Side chain replacements in a nanobody against an Actinomadura DUF5318 protein

The target was a DUF5318 domain-containing protein from Actinomadura.

Target sequence, possibly a single domain of the protein: MRPRLVVDYGLAKRAALAELRSGSLTRDDACDAHPYLLRAAKHHGEPTEAPCPVCERERLTHVTYVYGDELGRYEGRVKATAELAAMDREYGEFRVYVVEVCQSCAWNHLAMSYVLGHGE

Starting nanobody (VHH), numbered sequentially and not by an antibody scheme: EVQLVESGGGVVQPGGSLRLSCAASGFTFSDYSMSWVRQAPGKGPEWVSSIADDEIFTLYADSVKGRFTISRDNSKNTLYLQMNSLRPEDTALYYCARDRNPFSDKPGDVSSQGTLVTVSS

The two are predicted to dock like this:
């Protein structure tokens, strides 16, 4: 599995956290994960070792979404990372979005995105 | 001066379709996520759908999934909502909002005034 067009949102995340520290972004505005995202995190989320950068009480959870014209019924669905290798072989080009979520305080941010599809 | 101006509302029968547009100015449209929010008479705001700055990542409320399609054209600074299979409960004031991210539970920091959609037999 060879991801293409990889985007790392770490710089954007650091900028958002700087806005929190300065007060130009409130905690209510940063910790505003939609209930649908929180449900996905609870039922399909994959734990990480990284503490929440805001509340520091819990480890972040990753939720992985997939989008692509050729995905049919899987368009916009949540997938386990273990499923992606098979999908890379099975489907044409599709985009993967990894979202980090704190299930305690509702912090949320994109972590990564990349393209798969047409793999071996 | 950041502005969002929507259009395309009106009266339509159940089962009908409408397409809403939202024109953005005064900011770099392609840097922001966008959302549609609706407010039915006597009710609070209800999030409908969001789309990321890359024109690909989308989320929908369960109540509209499969019937509504959010899209945007960053080259035209325009956000769209295609509404199909409309129902009376879709009757509301619809407005667009600028968001920091597409999975936010809160209305954006800038919103339009709204366009009325009435679904009535």

Every structure and binding effect described here was computed, and none was measured.

The first mutant was D54W. The binder's Asp54 lay against target Tyr97 and made a hydrogen bond to it. The call on predicted binding was far worse than the start. No reliable bound structure emerged with tryptophan. A likely reason was that the bulky indole could not reproduce the small carboxylate's hydrogen bond. The starting design remained the running best.

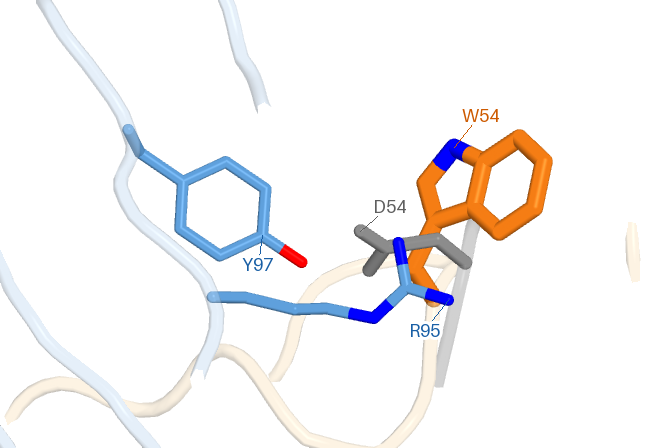
D54W near target Arg95 and Tyr97, with the old side chain in gray, the new one in orange and target residues in blue. The close-ups each come from a single predicted structure, whose polar contacts are dashed; only those that persist from model to model count as bonds in the text.

N101T replaced a binder asparagine that only grazed target Asp32 and Asn108. In this mutant, the binder's predicted hold on the target was about unchanged. Threonine brushed Asn108 alone. The asparagine probably contributed little, so another small polar residue could stand in for it. The replacement was not carried forward.

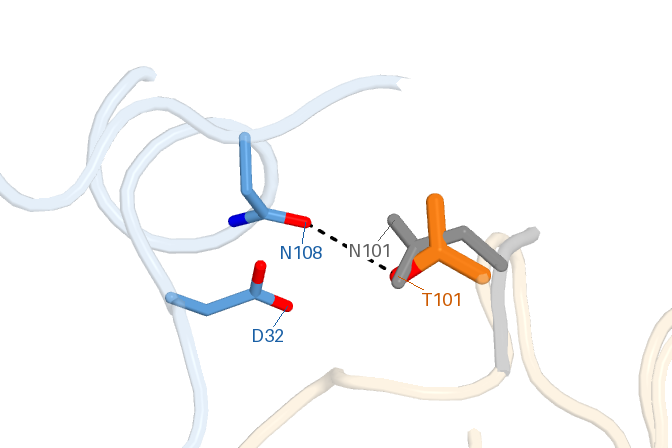
N101T beside target Asp32 and Asn108.

D54I put isoleucine in place of the binder aspartate that hydrogen bonded to target Tyr97. With D54I included, the binder was predicted to fall far short of the running best. Its position on the target could not be modelled with confidence. Isoleucine is much smaller than tryptophan and has no polar side chain atoms, which suggested that the lost hydrogen bond mattered, and not just bulk.

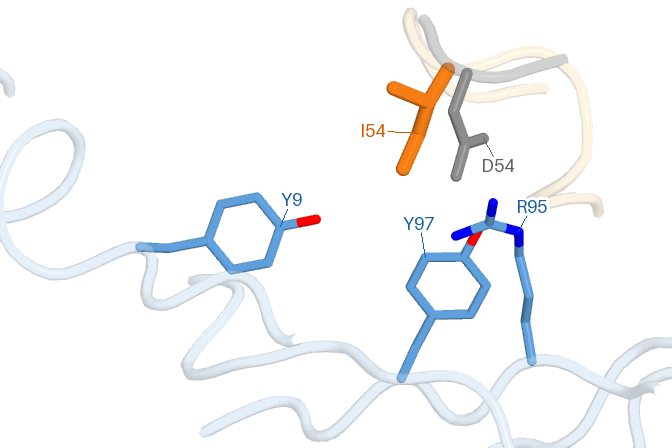
D54I with target Tyr9, Arg95 and Tyr97.

N101Y introduced an aromatic ring where the binder's Asn101 had lightly touched target Asp32 and Asn108. This mutant's computed affinity decreased sharply, and no dependable complex was obtained. Since threonine had been tolerated, the likely problem was size. A residue that makes little contact can still have little room to grow.

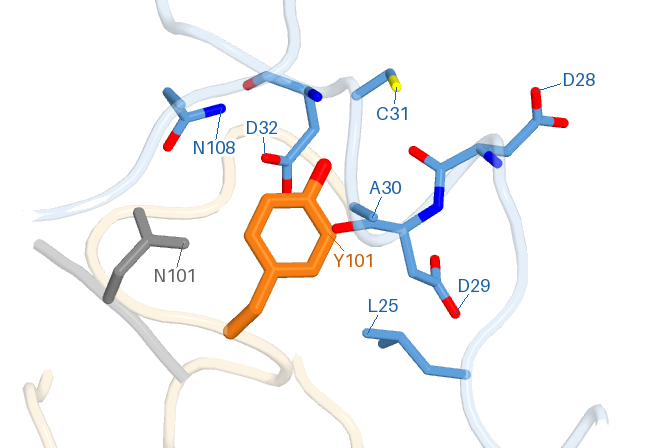
N101Y laid onto the earlier design's pose, among target residues including Asp29, Asp32 and Asn108.

R100G removed the side chain of the binder's Arg100, which formed a salt bridge with target Glu19 and rested against Leu25. The predicted outcome was a large loss of affinity. The model offered no convincing bound arrangement. Losing the charge pair was a plausible cause, although glycine may also have made the binder's CDR3 loop more flexible.

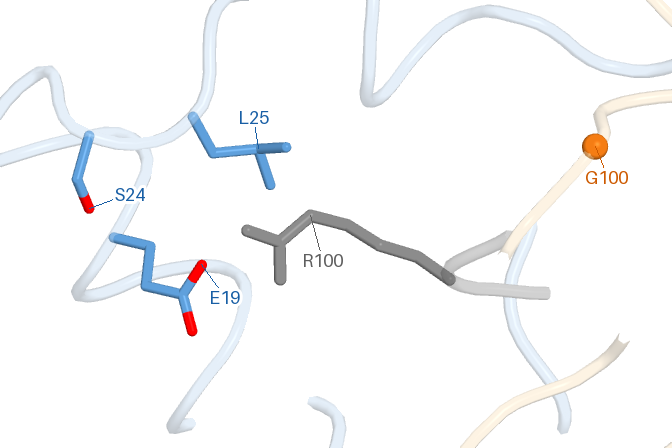
R100G laid onto the earlier design's pose, with target Glu19, Ser24 and Leu25.

D54Y exchanged the binder's Asp54, the hydrogen bond partner of target Tyr97, for a tyrosine. The call was far worse predicted binding, with no trustworthy structure to inspect. Tyrosine can form hydrogen bonds, but its hydroxyl sits at the far end of a rigid ring and probably could not take up the carboxylate's position.

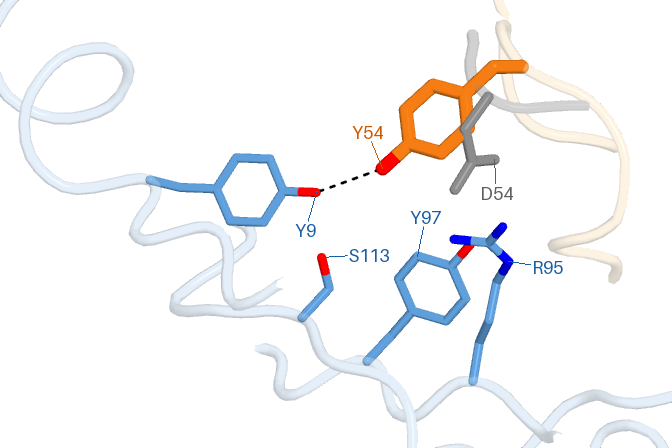
D54Y with target Tyr9, Arg95, Tyr97 and Ser113.

F57W enlarged the binder's Phe57, which nestled among target Tyr65, Tyr67, Tyr97 and Val99, all on strands. In this mutant, the modelled hold on the target was much weaker, and the binding geometry was uncertain. The patch seemed to suit a phenyl ring closely enough that the wider indole did not fit, despite its similar aromatic character.

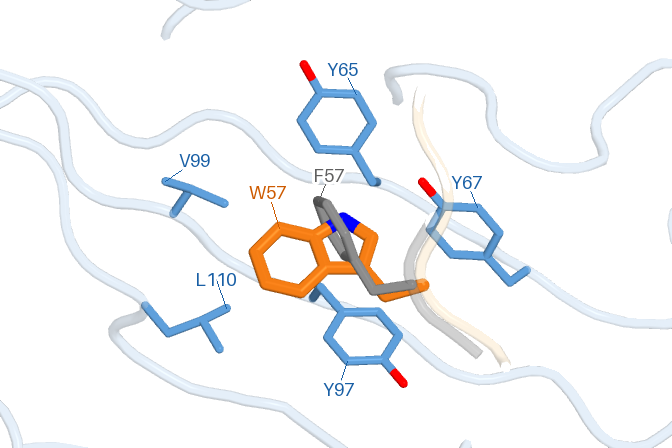
F57W among target Tyr65, Tyr67, Tyr97, Val99 and Leu110.

D105N turned an acid into an amide. The binder's Asp105 leaned on target Pro35, and its backbone hydrogen bonded to the backbone of target Asp32. With D105N included, the binder was expected to outbind the running best. Asn105 kept both contacts and also packed against target His34. That extra packing may have helped, as may removing a negative charge near the target's acidic Asp28, Asp29 and Asp32. This mutant became the running best.

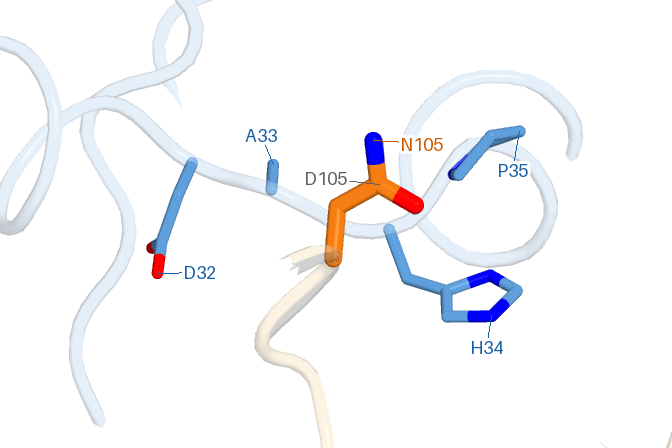
D105N beside target Asp32, Ala33, His34 and Pro35.

S104Y, made on the D105N background, replaced a binder serine that hydrogen bonded to target Asp32. Predicted affinity dropped steeply, and the mutant could not be placed reliably on the target. A rigid ring probably could not preserve the serine's short-range bond to the carboxylate, and it may have crowded the target loop.

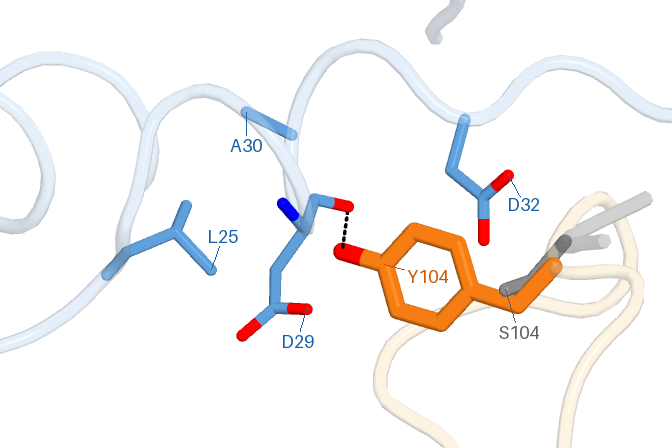
S104Y with target Leu25, Asp29, Ala30 and Asp32.

L59N put a polar residue in place of the binder's Leu59, which packed against target Tyr65. Here the computation gave a large loss of affinity and left the new contacts unresolved. Asparagine is roughly similar to leucine in shape, so the result suggested that the tyrosine needed a nonpolar partner.

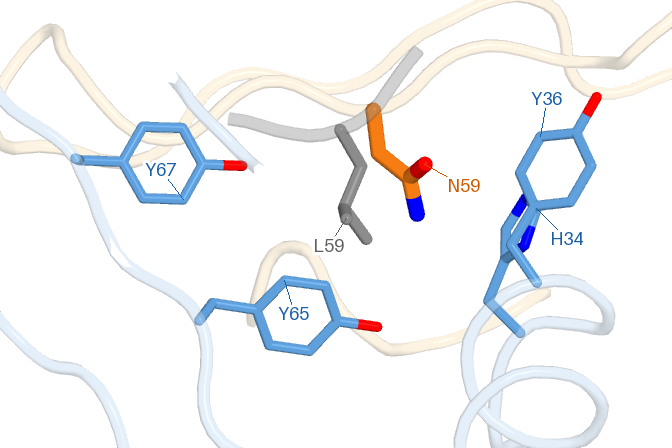
L59N with target His34, Tyr36, Tyr65 and Tyr67.

N105L altered the binder's Asn105, which touched target His34 and Pro35 and shared a backbone hydrogen bond with Asp32. The call on predicted binding was far worse than the running best. No credible complex resulted. Leucine has the same backbone groups, so the side chain evidently mattered too, perhaps because this polar stretch of the target suited an amide better than a hydrocarbon. Asn105 stayed.

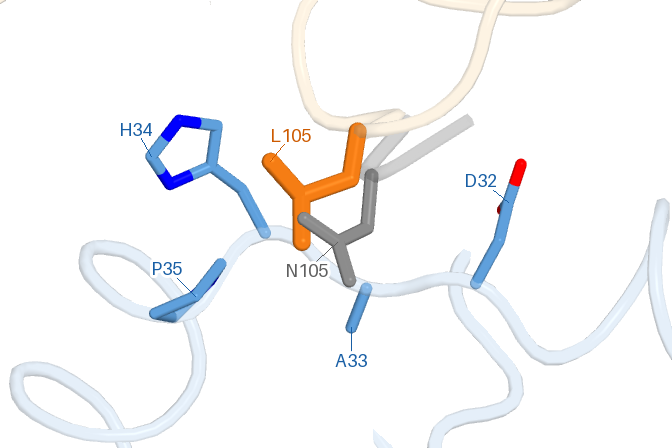
N105L beside target Asp32, Ala33, His34 and Pro35.

D54R reversed the charge of the binder's Asp54, which packed and hydrogen bonded against target Tyr97. In this mutant, the computed hold was much weaker, and the bound structure was again unreliable. Repulsion from nearby target Arg95 was possible. However, tryptophan, isoleucine and tyrosine had also done badly, so the simpler inference was that the site favored a short hydrogen bond acceptor.

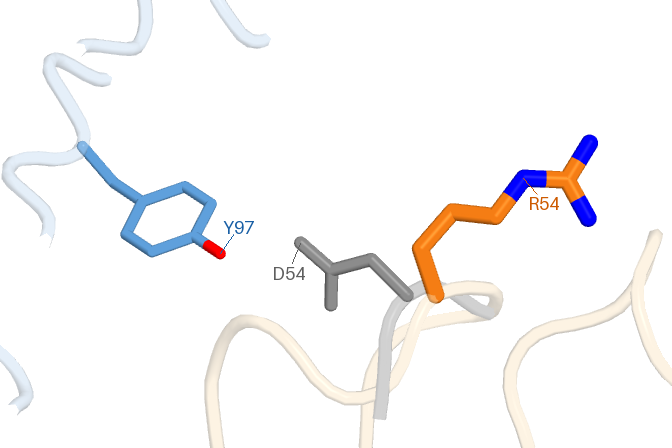
D54R laid onto the earlier design's pose, beside target Tyr97.

A52L lengthened the binder's Ala52, which had no consistent contact with the target. With A52L included, the binder was predicted to outbind the running best by a wide margin. Leu52 reached target Tyr97 and Leu110. It probably filled a gap between surfaces already used by the binder's Phe57 and Phe103, burying more hydrophobic area. A52L/D105N became the running best.

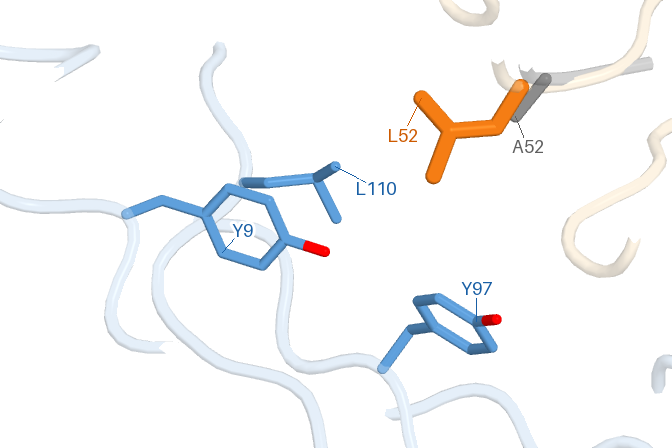
A52L with target Tyr9, Tyr97 and Leu110.

L59I swapped the binder's Leu59, still resting on target Tyr65, for its isomer. The mutant's predicted affinity decreased. Ile59 only skimmed target Tyr36 and Tyr65. Moving the branch closer to the backbone apparently loosened the packing, so shape seemed to matter here as well as hydrophobicity. Leu59 was kept.

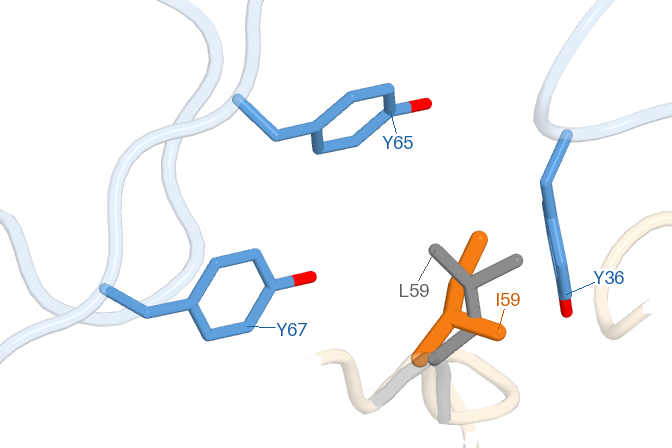
L59I with target Tyr36, Tyr65 and Tyr67.

S104R placed a long, positive side chain where the binder's Ser104 hydrogen bonded to target Asp32. The predicted outcome was a loss of affinity. Arg104 formed salt bridges with target Asp29 and Asp32 and packed against Asp32, while the binder's Lys106 lost its own packing on Asp32. The new contacts alone did not explain the loss. Arginine may have competed with Lys106 for the same acidic patch and, like tyrosine, fitted less well than the small serine. Ser104 was kept.

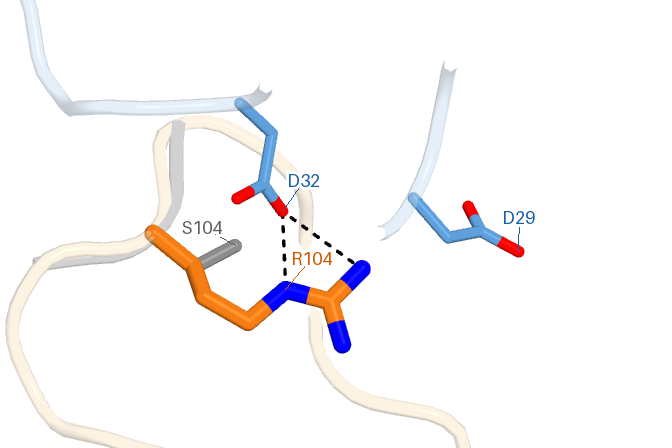
S104R beside target Asp29 and Asp32.

The best design overall was A52L/D105N. Its predicted binding was far better than that of the start, and its interface was modelled with moderate confidence.

Final sequence: EVQLVESGGGVVQPGGSLRLSCAASGFTFSDYSMSWVRQAPGKGPEWVSSILDDEIFTLYADSVKGRFTISRDNSKNTLYLQMNSLRPEDTALYYCARDRNPFSNKPGDVSSQGTLVTVSS

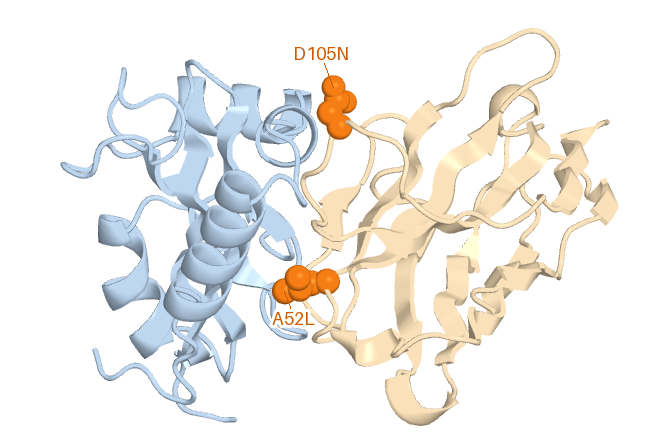
The whole final complex, with the target in pale blue, the binder in pale orange and the A52L/D105N side chains as orange spheres.

On the target's tyrosine-rich strands, the predictions favored closely fitted hydrophobic side chains. The binder's Leu52, Ile56 and Phe57 gathered around target Tyr97, with Ile56 and Phe57 also meeting target Tyr67, and Phe57 and Leu59 covering target Tyr65. The binder's short Asp54 added a hydrogen bond to Tyr97. Binder Phe103 packed against target Leu37, Val99 and Leu110, binder Thr58 made a backbone hydrogen bond with target Tyr67, and binder Trp47 and Asp62 both met target Tyr36, with Asp62 also pairing with target Arg39. Those four binder residues and Ile56 were never varied, so their preferences remained untested.

Along the target's acidic stretch and adjoining loop, the predictions favored a binder with a small residue at 101, serine at 104 and a neutral amide at 105. Binder Arg100 paired with target Glu19, and the unvaried Lys106 with target Asp29. They argued against larger residues at binder positions 54, 57 and 104, tyrosine at 101, removing the Arg100 side chain, leucine at 105, and a polar or differently branched residue at 59. The predicted gains came from adding hydrophobic packing where there had been no steady contact and from swapping an acid for its amide, while leaving the existing hydrogen bonds and salt bridges in place.